# Substitutions in a minibinder against YmcA

The target was the cell fate regulator YmcA from Alicyclobacillus.

Target sequence: MTDGTALHTPLPQAEAGCAHCDPCNQALYKADQIARRIGTSDVAQRYWQAREKMERHEEAQALFETLKLKTNQKLILQERLGADHPKVMLVQVEISEIEEKLYQIPVAMQYKEAQDELNDLMQSVVQVLLSRLGDHLPVEPGPRQGCGQGHGGQGCSCGRS

Starting binder sequence: SFRDFEFAVILVVIGDGDGPRIRVYQMRGSRDAVRRFIRRVEREVRRERRRESDGRVVVLPFSFSPEALLRLGAESFARLLRRFFRELARVLQ

Structure prediction before any mutation:
Amino acid sequence: MTDGTALHTPLPQAEAGCAHCDPCNQALYKADQIARRIGTSDVAQRYWQAREKMERHEEAQALFETLKLKTNQKLILQERLGADHPKVMLVQVEISEIEEKLYQIPVAMQYKEAQDELNDLMQSVVQVLLSRLGDHLPVEPGPRQGCGQGHGGQGCSCGRS
Amino acid sequence: SFRDFEFAVILVVIGDGDGPRIRVYQMRGSRDAVRRFIRRVEREVRRERRRESDGRVVVLPFSFSPEALLRLGAESFARLLRRFFRELARVLQ
């Protein structure tokens, strides 16, 4: 609950005159403050620490680089041949095997967990923004969510569905 | 998943006779997958628009890599949020 901040002088300019009373400018100022807090958060710090360890782990790095190449290969093949083509399915199997190997490496799992925390933080920020927007106008999810090309070998083919 | 990740948040702002409403699409994936997803939503919206004769429909795609934003610092993240608010305000006017 307590921010640990004793003062909040957020606008060091002259407060008299309220030159920054434009609602759009105030929103942009608050956006800057939110971004600063995220960049210095514990979640961001843990992400950089985990990424540093991941970068130094030769086996995990080699698997990660291979995973990137196979994921790109799958996207290309899927676009040209269709998701049901045997070549696409074969690359998907290779992707899954690489992911299982990464799952067995503690440094890679730590990196994945930190990445998930960062993703959750960013998702929460988006949800807060959409919730505030929803107080003023209808906001609804679209019929196609989170599925598709980014699956990167998860077997989802929303791109063609 | 152990892949590079980018976020896409796509706001489809629909202006019809009842006032504005927003349809939100969200996705995480590789940069290429995110770009393909955005293009697919844009095509879907265009197709939907042709069936409905009325309508101002604006697609506001925002995509970003949390890692790239962190690497470039808080200023880059602030620029993304400023763009988000500015575009949304412009369309809702």

Every structure and binding outcome below was predicted by computation, not measured.

## Design 1

The binder received tryptophan in place of both Phe2 and Arg86. Phe2 had rested against target Leu102, Tyr103 and Met109, while Arg86 had no lasting partner. This variant was predicted to bind about as tightly as the starting binder, which remained the working design. Trp2 reached target Phe64 and Leu67, and Trp86 met target Pro12, but the added bulk brought no evident benefit.

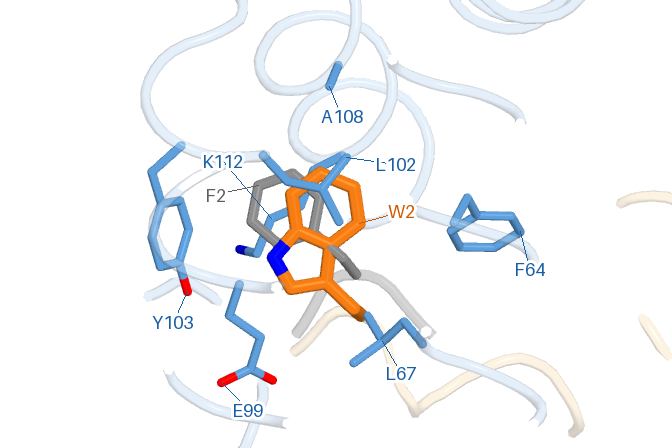
Tryptophan (orange) in place of binder Phe2 (gray), with target residues including Phe64, Leu102 and Tyr103 in blue. Each close-up shows one of several predicted models, with close polar atoms joined by dashes; a bond that most other predictions lack is treated as absent in the text.

## Design 2

The binder carried proline in place of Ala33, valine in place of Arg40 and isoleucine in place of Leu69. Ala33 had touched target Gly150, and the other two had grazed target Arg160 and Met122, respectively. Set against the working design, its predicted binding was inferior, and it was dropped. Pro33 met target Leu75, Val40 had no partner, and Ile69 remained marginal. Proline and β-branched residues may have strained the binder's helices.

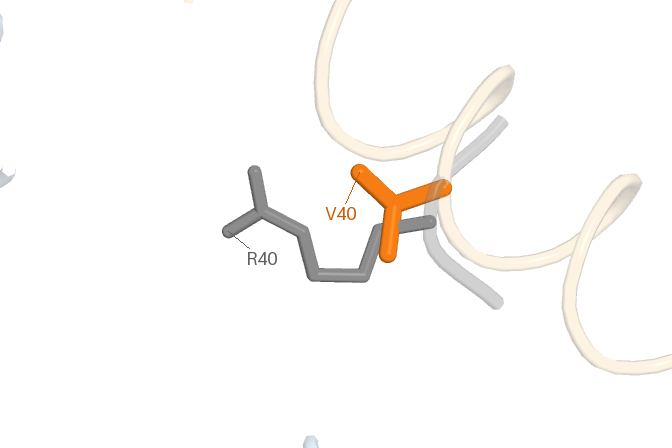
Valine in place of binder Arg40, with the old binder overlaid on the new pose and no target residue near enough to draw.

## Design 3

The binder had glutamine in place of Arg21, valine in place of Leu81 and methionine in place of Arg82. On the target, the originals had touched Pro138, the pair Ala31 and Ile34, and, faintly, Leu28. Binding was expected to stay level with the working design, which was retained. In a shifted pose, Val81 lost contact while Met82 lay against target Ala27 and Leu28, perhaps compensating.

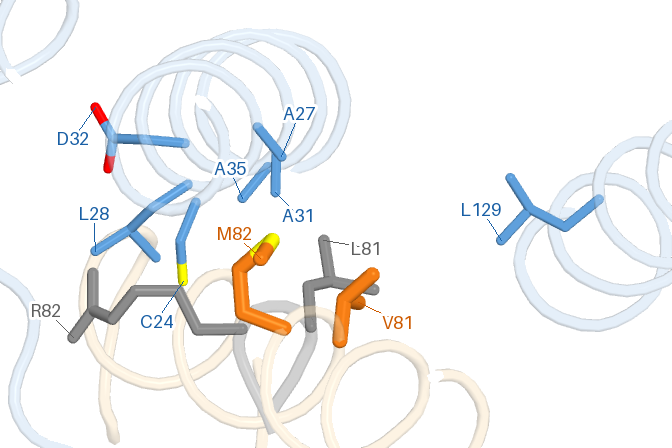
Methionine in place of binder Arg82 and valine in place of Leu81, near target Ala27, Leu28 and Ala31.

## Design 4

The binder's strands took tyrosine in place of Phe7, valine in place of Leu11 and lysine in place of Gln26. Phe7 had covered target Asn119, Met122 and Gln123, Leu11 had brushed target Leu130, and Gln26 had hydrogen-bonded to target Gln123. With these substitutions, predicted binding got worse, and none was kept. Val11 settled against Leu130, but Tyr7 lost Met122 and Lys26 lost the hydrogen bond. The added hydroxyl may have suited the nonpolar methionine poorly.

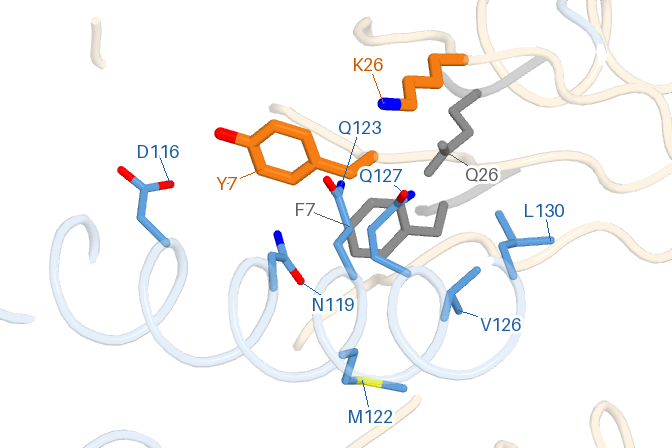
Tyrosine in place of binder Phe7 and lysine in place of Gln26, near target Met122, Gln123 and Gln127.

## Design 5

The binder received leucine in place of Phe5, arginine in place of Met27 and serine in place of Leu70. Phe5 had skimmed target Gln115, Met27 had touched target Gln149 and Gly150, and Leu70 had lain against target Ala44, Trp48 and Leu118. Predicted affinity showed no departure from the working design, which stood. The pose moved and Ser70 touched only target Arg51, but new contacts from Leu5, including target Phe64 and Tyr111, may have offset the losses.

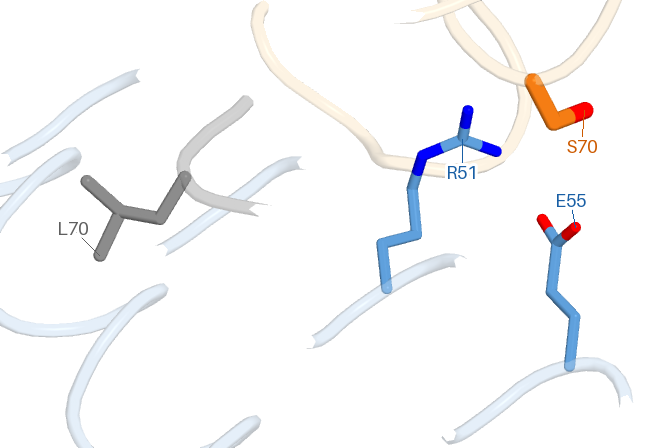
Serine in place of binder Leu70, near target Arg51 and Glu55, with the old binder overlaid on the new pose.

## Design 6

The binder carried valine in place of Gly29 and leucine in place of Glu67. Gly29 had no regular partner, whereas Glu67 had a salt bridge to target Arg51, a hydrogen bond to target Tyr47 and contact with neighboring Trp48. This variant was predicted to bind far less tightly than the working design and was discarded. The pose shifted, Val29 stayed out of contact, and Leu67 merely leaned on Arg51. Losing the carboxylate was a plausible cause, though valine may also have disturbed the fold.

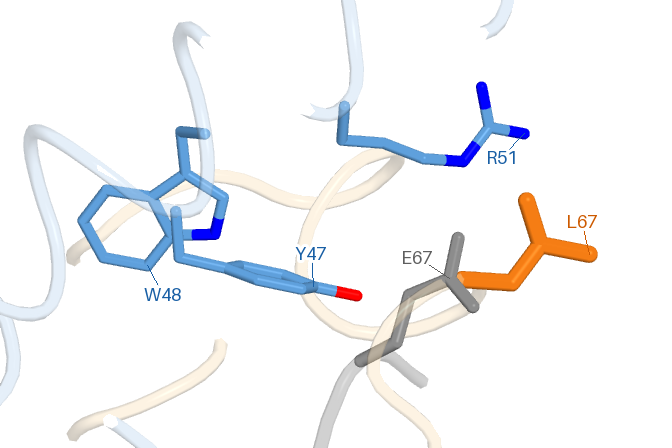
Leucine in place of binder Glu67, near target Tyr47, Trp48 and Arg51.

## Design 7

The binder had tyrosine in place of Phe2 and methionine in place of Glu67. The originals had occupied the target's Leu102 patch and paired with its Arg51, respectively. Compared with the working design, modeled binding was inferior, and the pair was set aside. In an altered pose, Tyr2 met target Phe64 and Tyr111, while Met67 touched Arg51 without a salt bridge, again suggesting that the negative charge mattered.

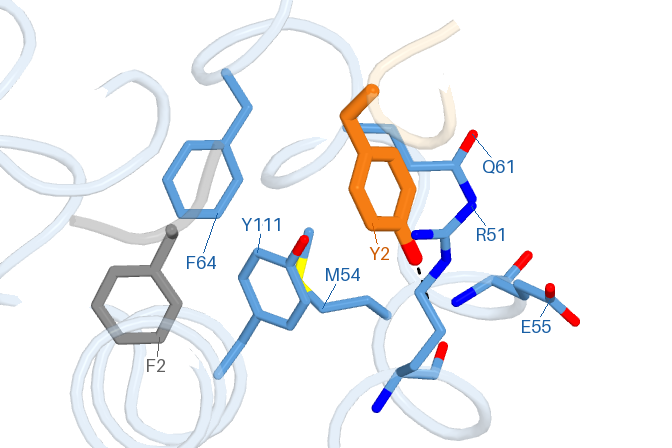
Tyrosine in place of binder Phe2, near target Phe64 and Tyr111, with the old binder overlaid on the new pose.

## Design 8

The binder took tyrosine in place of Ser1 and methionine in place of Val24. Ser1 had made only glancing contacts; Val24 had touched target Leu130 and formed backbone hydrogen bonds with target Glu140 and Gly142. Binding was expected to decrease, so the working design was unchanged. Met24 preserved those interactions, and Tyr1 hydrogen-bonded to target Thr71. The pose shifted, but the contacts offered no clear explanation for the decline.

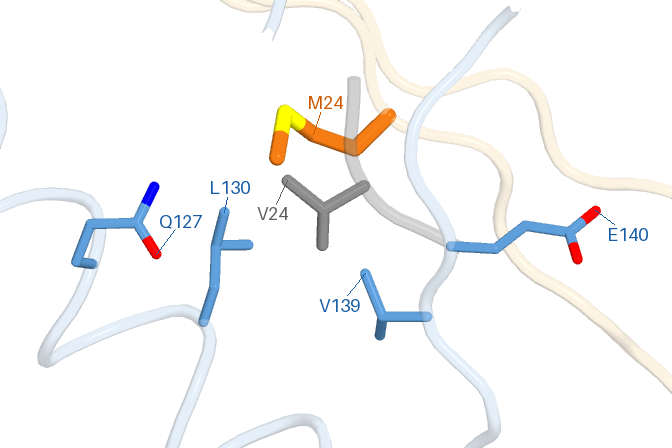
Methionine in place of binder Val24, near target Leu130, Val139 and Glu140.

## Design 9

The binder received tyrosine in place of Phe2 and glutamine in place of Phe5. The former phenylalanine had sat on the target's Leu102 patch, and the latter had grazed its Gln115. Here predicted binding got better, and this became the working design. With a change of pose, Tyr2 lodged among target Met54, Gln61, Phe64 and Tyr111, and Gln5 rested against Gln115. Since Tyr2 had also appeared in design 7, any benefit probably depended on context, such as having Gln5 or retaining Glu67.

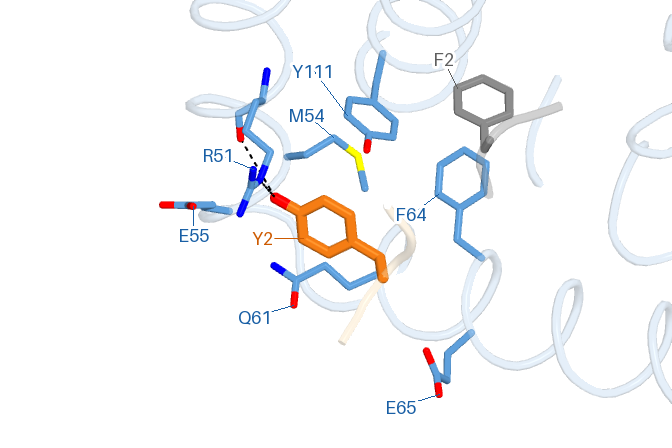
Tyrosine in place of binder Phe2, near target Met54, Gln61, Phe64 and Tyr111, with the old binder overlaid on the new pose.

## Design 10

The binder carried valine in place of Ile22 and phenylalanine in place of both Leu69 and Leu70. Ile22 had touched target Leu133 and Leu137, Leu69 target Met122, and Leu70 target Ile38, Ala44, Trp48 and Leu118. Predicted affinity showed an improvement over the working design, and all three substitutions were carried forward. As the pose adjusted, Phe69 met target Ile38, Gly39, Trp48 and Leu118, and Phe70 met target Tyr47, Trp48 and Arg51. Val22 lost Leu133 but kept its backbone pairing. The rings may have fitted this aromatic-rich surface better, although no substitution was tested alone.

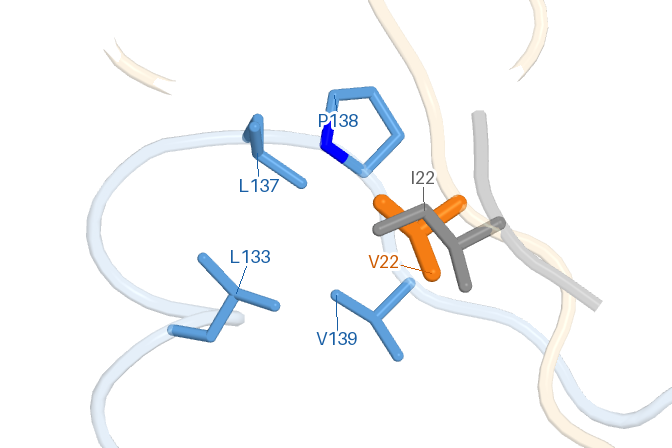
Valine in place of binder Ile22, near target Leu133, Leu137 and Pro138.

## Design 11

The binder had arginine in place of Glu44 and phenylalanine in place of Leu81. Glu44 had brushed target Gln145, and Leu81 had nestled against target Ala31 and Ile34. This variant was predicted to bind less tightly than the working design and was not kept. Arg44 reached target Pro143, while Phe81 held only Ala31, perhaps because a rigid ring fitted that spot poorly.

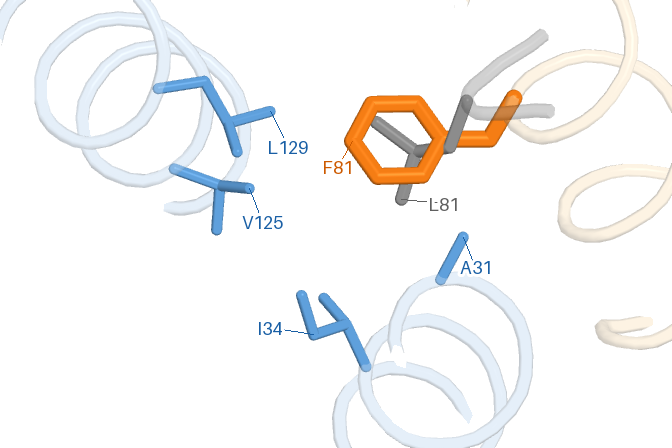
Phenylalanine in place of binder Leu81, near target Ala31, Ile34, Val125 and Leu129.

## Design 12

The binder took phenylalanine in place of Tyr25, valine in place of Pro66 and glutamate in place of Ala74. Tyr25 had covered target Gly142 and Pro143, Pro66 had touched target Tyr47, Gln115, Leu118, Asn119 and Met122, and Ala74 had faced target Ala35. Beside the working design, its computed binding proved inferior, and it was dropped. Phe25 kept the same partners, Val66 lost Met122, and Glu74 added target Arg36 without a salt bridge. Crowding a charge against Ala35 may have been costly.

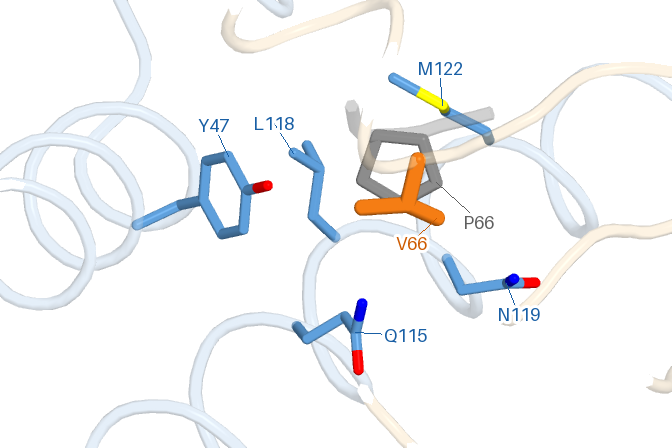
Valine in place of binder Pro66, near target Tyr47, Leu118 and Met122.

## Design 13

The binder received histidine in place of Arg3 and asparagine in place of Arg86. Arg3 had bonded to target Gln115 and Asp116 while lying near the target's positive Lys112; Arg86 had skimmed target Leu28. Binding was expected to remain level, so the working design stood. His3 touched target Phe64 and Leu67, and relief of charge repulsion may have balanced the lost bonds.

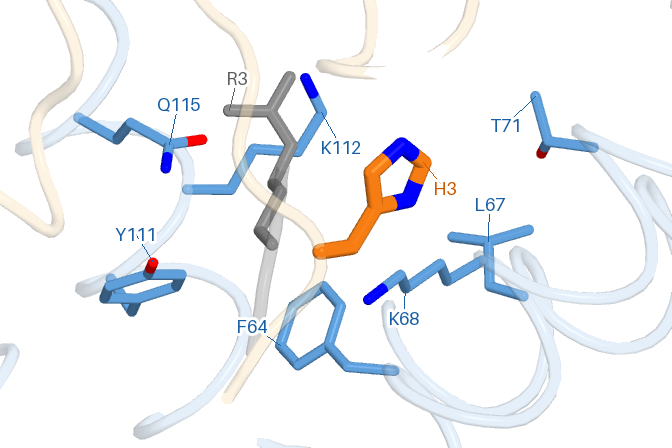
Histidine in place of binder Arg3, near target Phe64, Leu67 and Lys112.

## Design 14

The binder carried glutamine in place of Pro66 and phenylalanine in place of Leu80. Pro66 had lain between target Tyr47 and the helix bearing Gln115, while Leu80 had no persistent contact. With this pair, predicted binding got better, and both joined the working design. Gln66 hydrogen-bonded to target Gln115 and Asn119 and, through its backbone, to Tyr47. Phe80 reached target Val126. Either hydrogen bonding beyond that of proline or valine, or the added nonpolar contact, could have explained the gain.

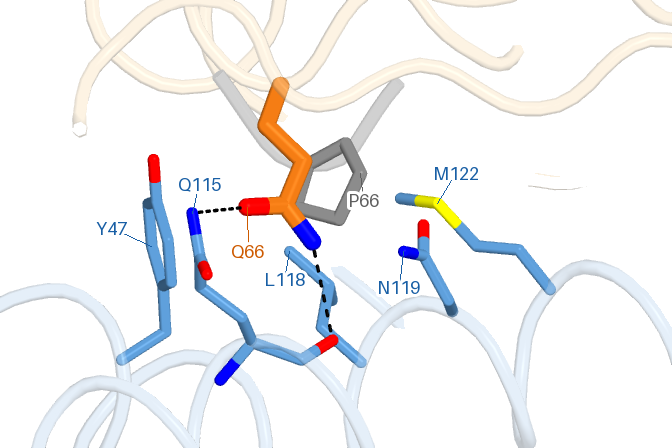
Glutamine in place of binder Pro66, near target Tyr47, Gln115 and Asn119.

## Design 15

The binder had leucine in place of Arg3 and proline in place of Ala74. Arg3 had by then paired with target Glu55 beside Arg51, and Ala74 still touched target Ala35. Predicted affinity showed a steep decline from the working design, and neither substitution was kept. The pose moved, Leu3 met target Phe64, Leu67 and Leu102, and binder Tyr2 lost target Met54 and Glu55. Pro74 added target Gly39. Either the displaced loop or a proline-distorted helix may have been responsible.

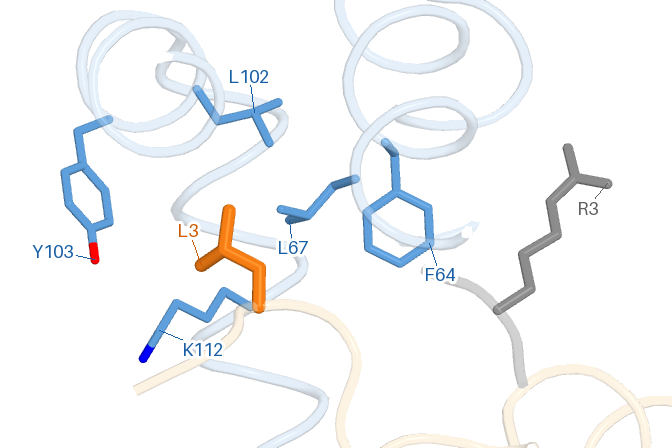
Leucine in place of binder Arg3, near target Phe64, Leu67 and Leu102, with the old binder overlaid on the new pose.

## What the predictions favored

Design 14, which included the substitutions of designs 9 and 10, was best overall and was predicted to bind far better than the start, with a confidently modeled interface.

Final binder sequence: SYRDQEFAVILVVIGDGDGPRVRVYQMRGSRDAVRRFIRRVEREVRRERRRESDGRVVVLPFSFSQEAFFRLGAESFARFLRRFFRELARVLQ

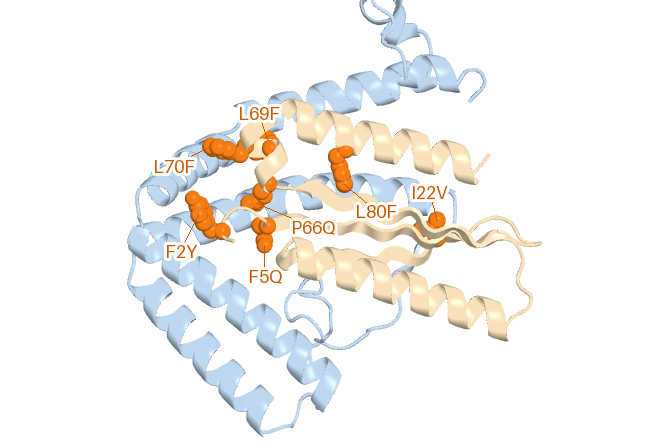
The final complex, with the target pale blue, the binder pale orange and side chains differing from the start as orange spheres.

The predictions favored a nonpolar face against the target's helices, built from binder Phe7, Phe69, Phe70, Phe77, Phe80 and Leu81, together with backbone pairing from binder Val22 and Val24 to target Pro138, Glu140 and Gly142. Polar anchors completed the site: glutamine at binder position 66 for target Gln115 and Asn119, and glutamate at 67 for target Arg51. Binder Tyr2, accompanied by Gln5, suited the target patch around Phe64 and Tyr111.

Because substitutions came in groups, the cautions were tentative. The predictions disfavored binders that removed the charge at 67, put proline at helical positions 33 or 74, or enlarged Ala74 or Leu81. Extra contacts alone did not reliably improve predicted binding.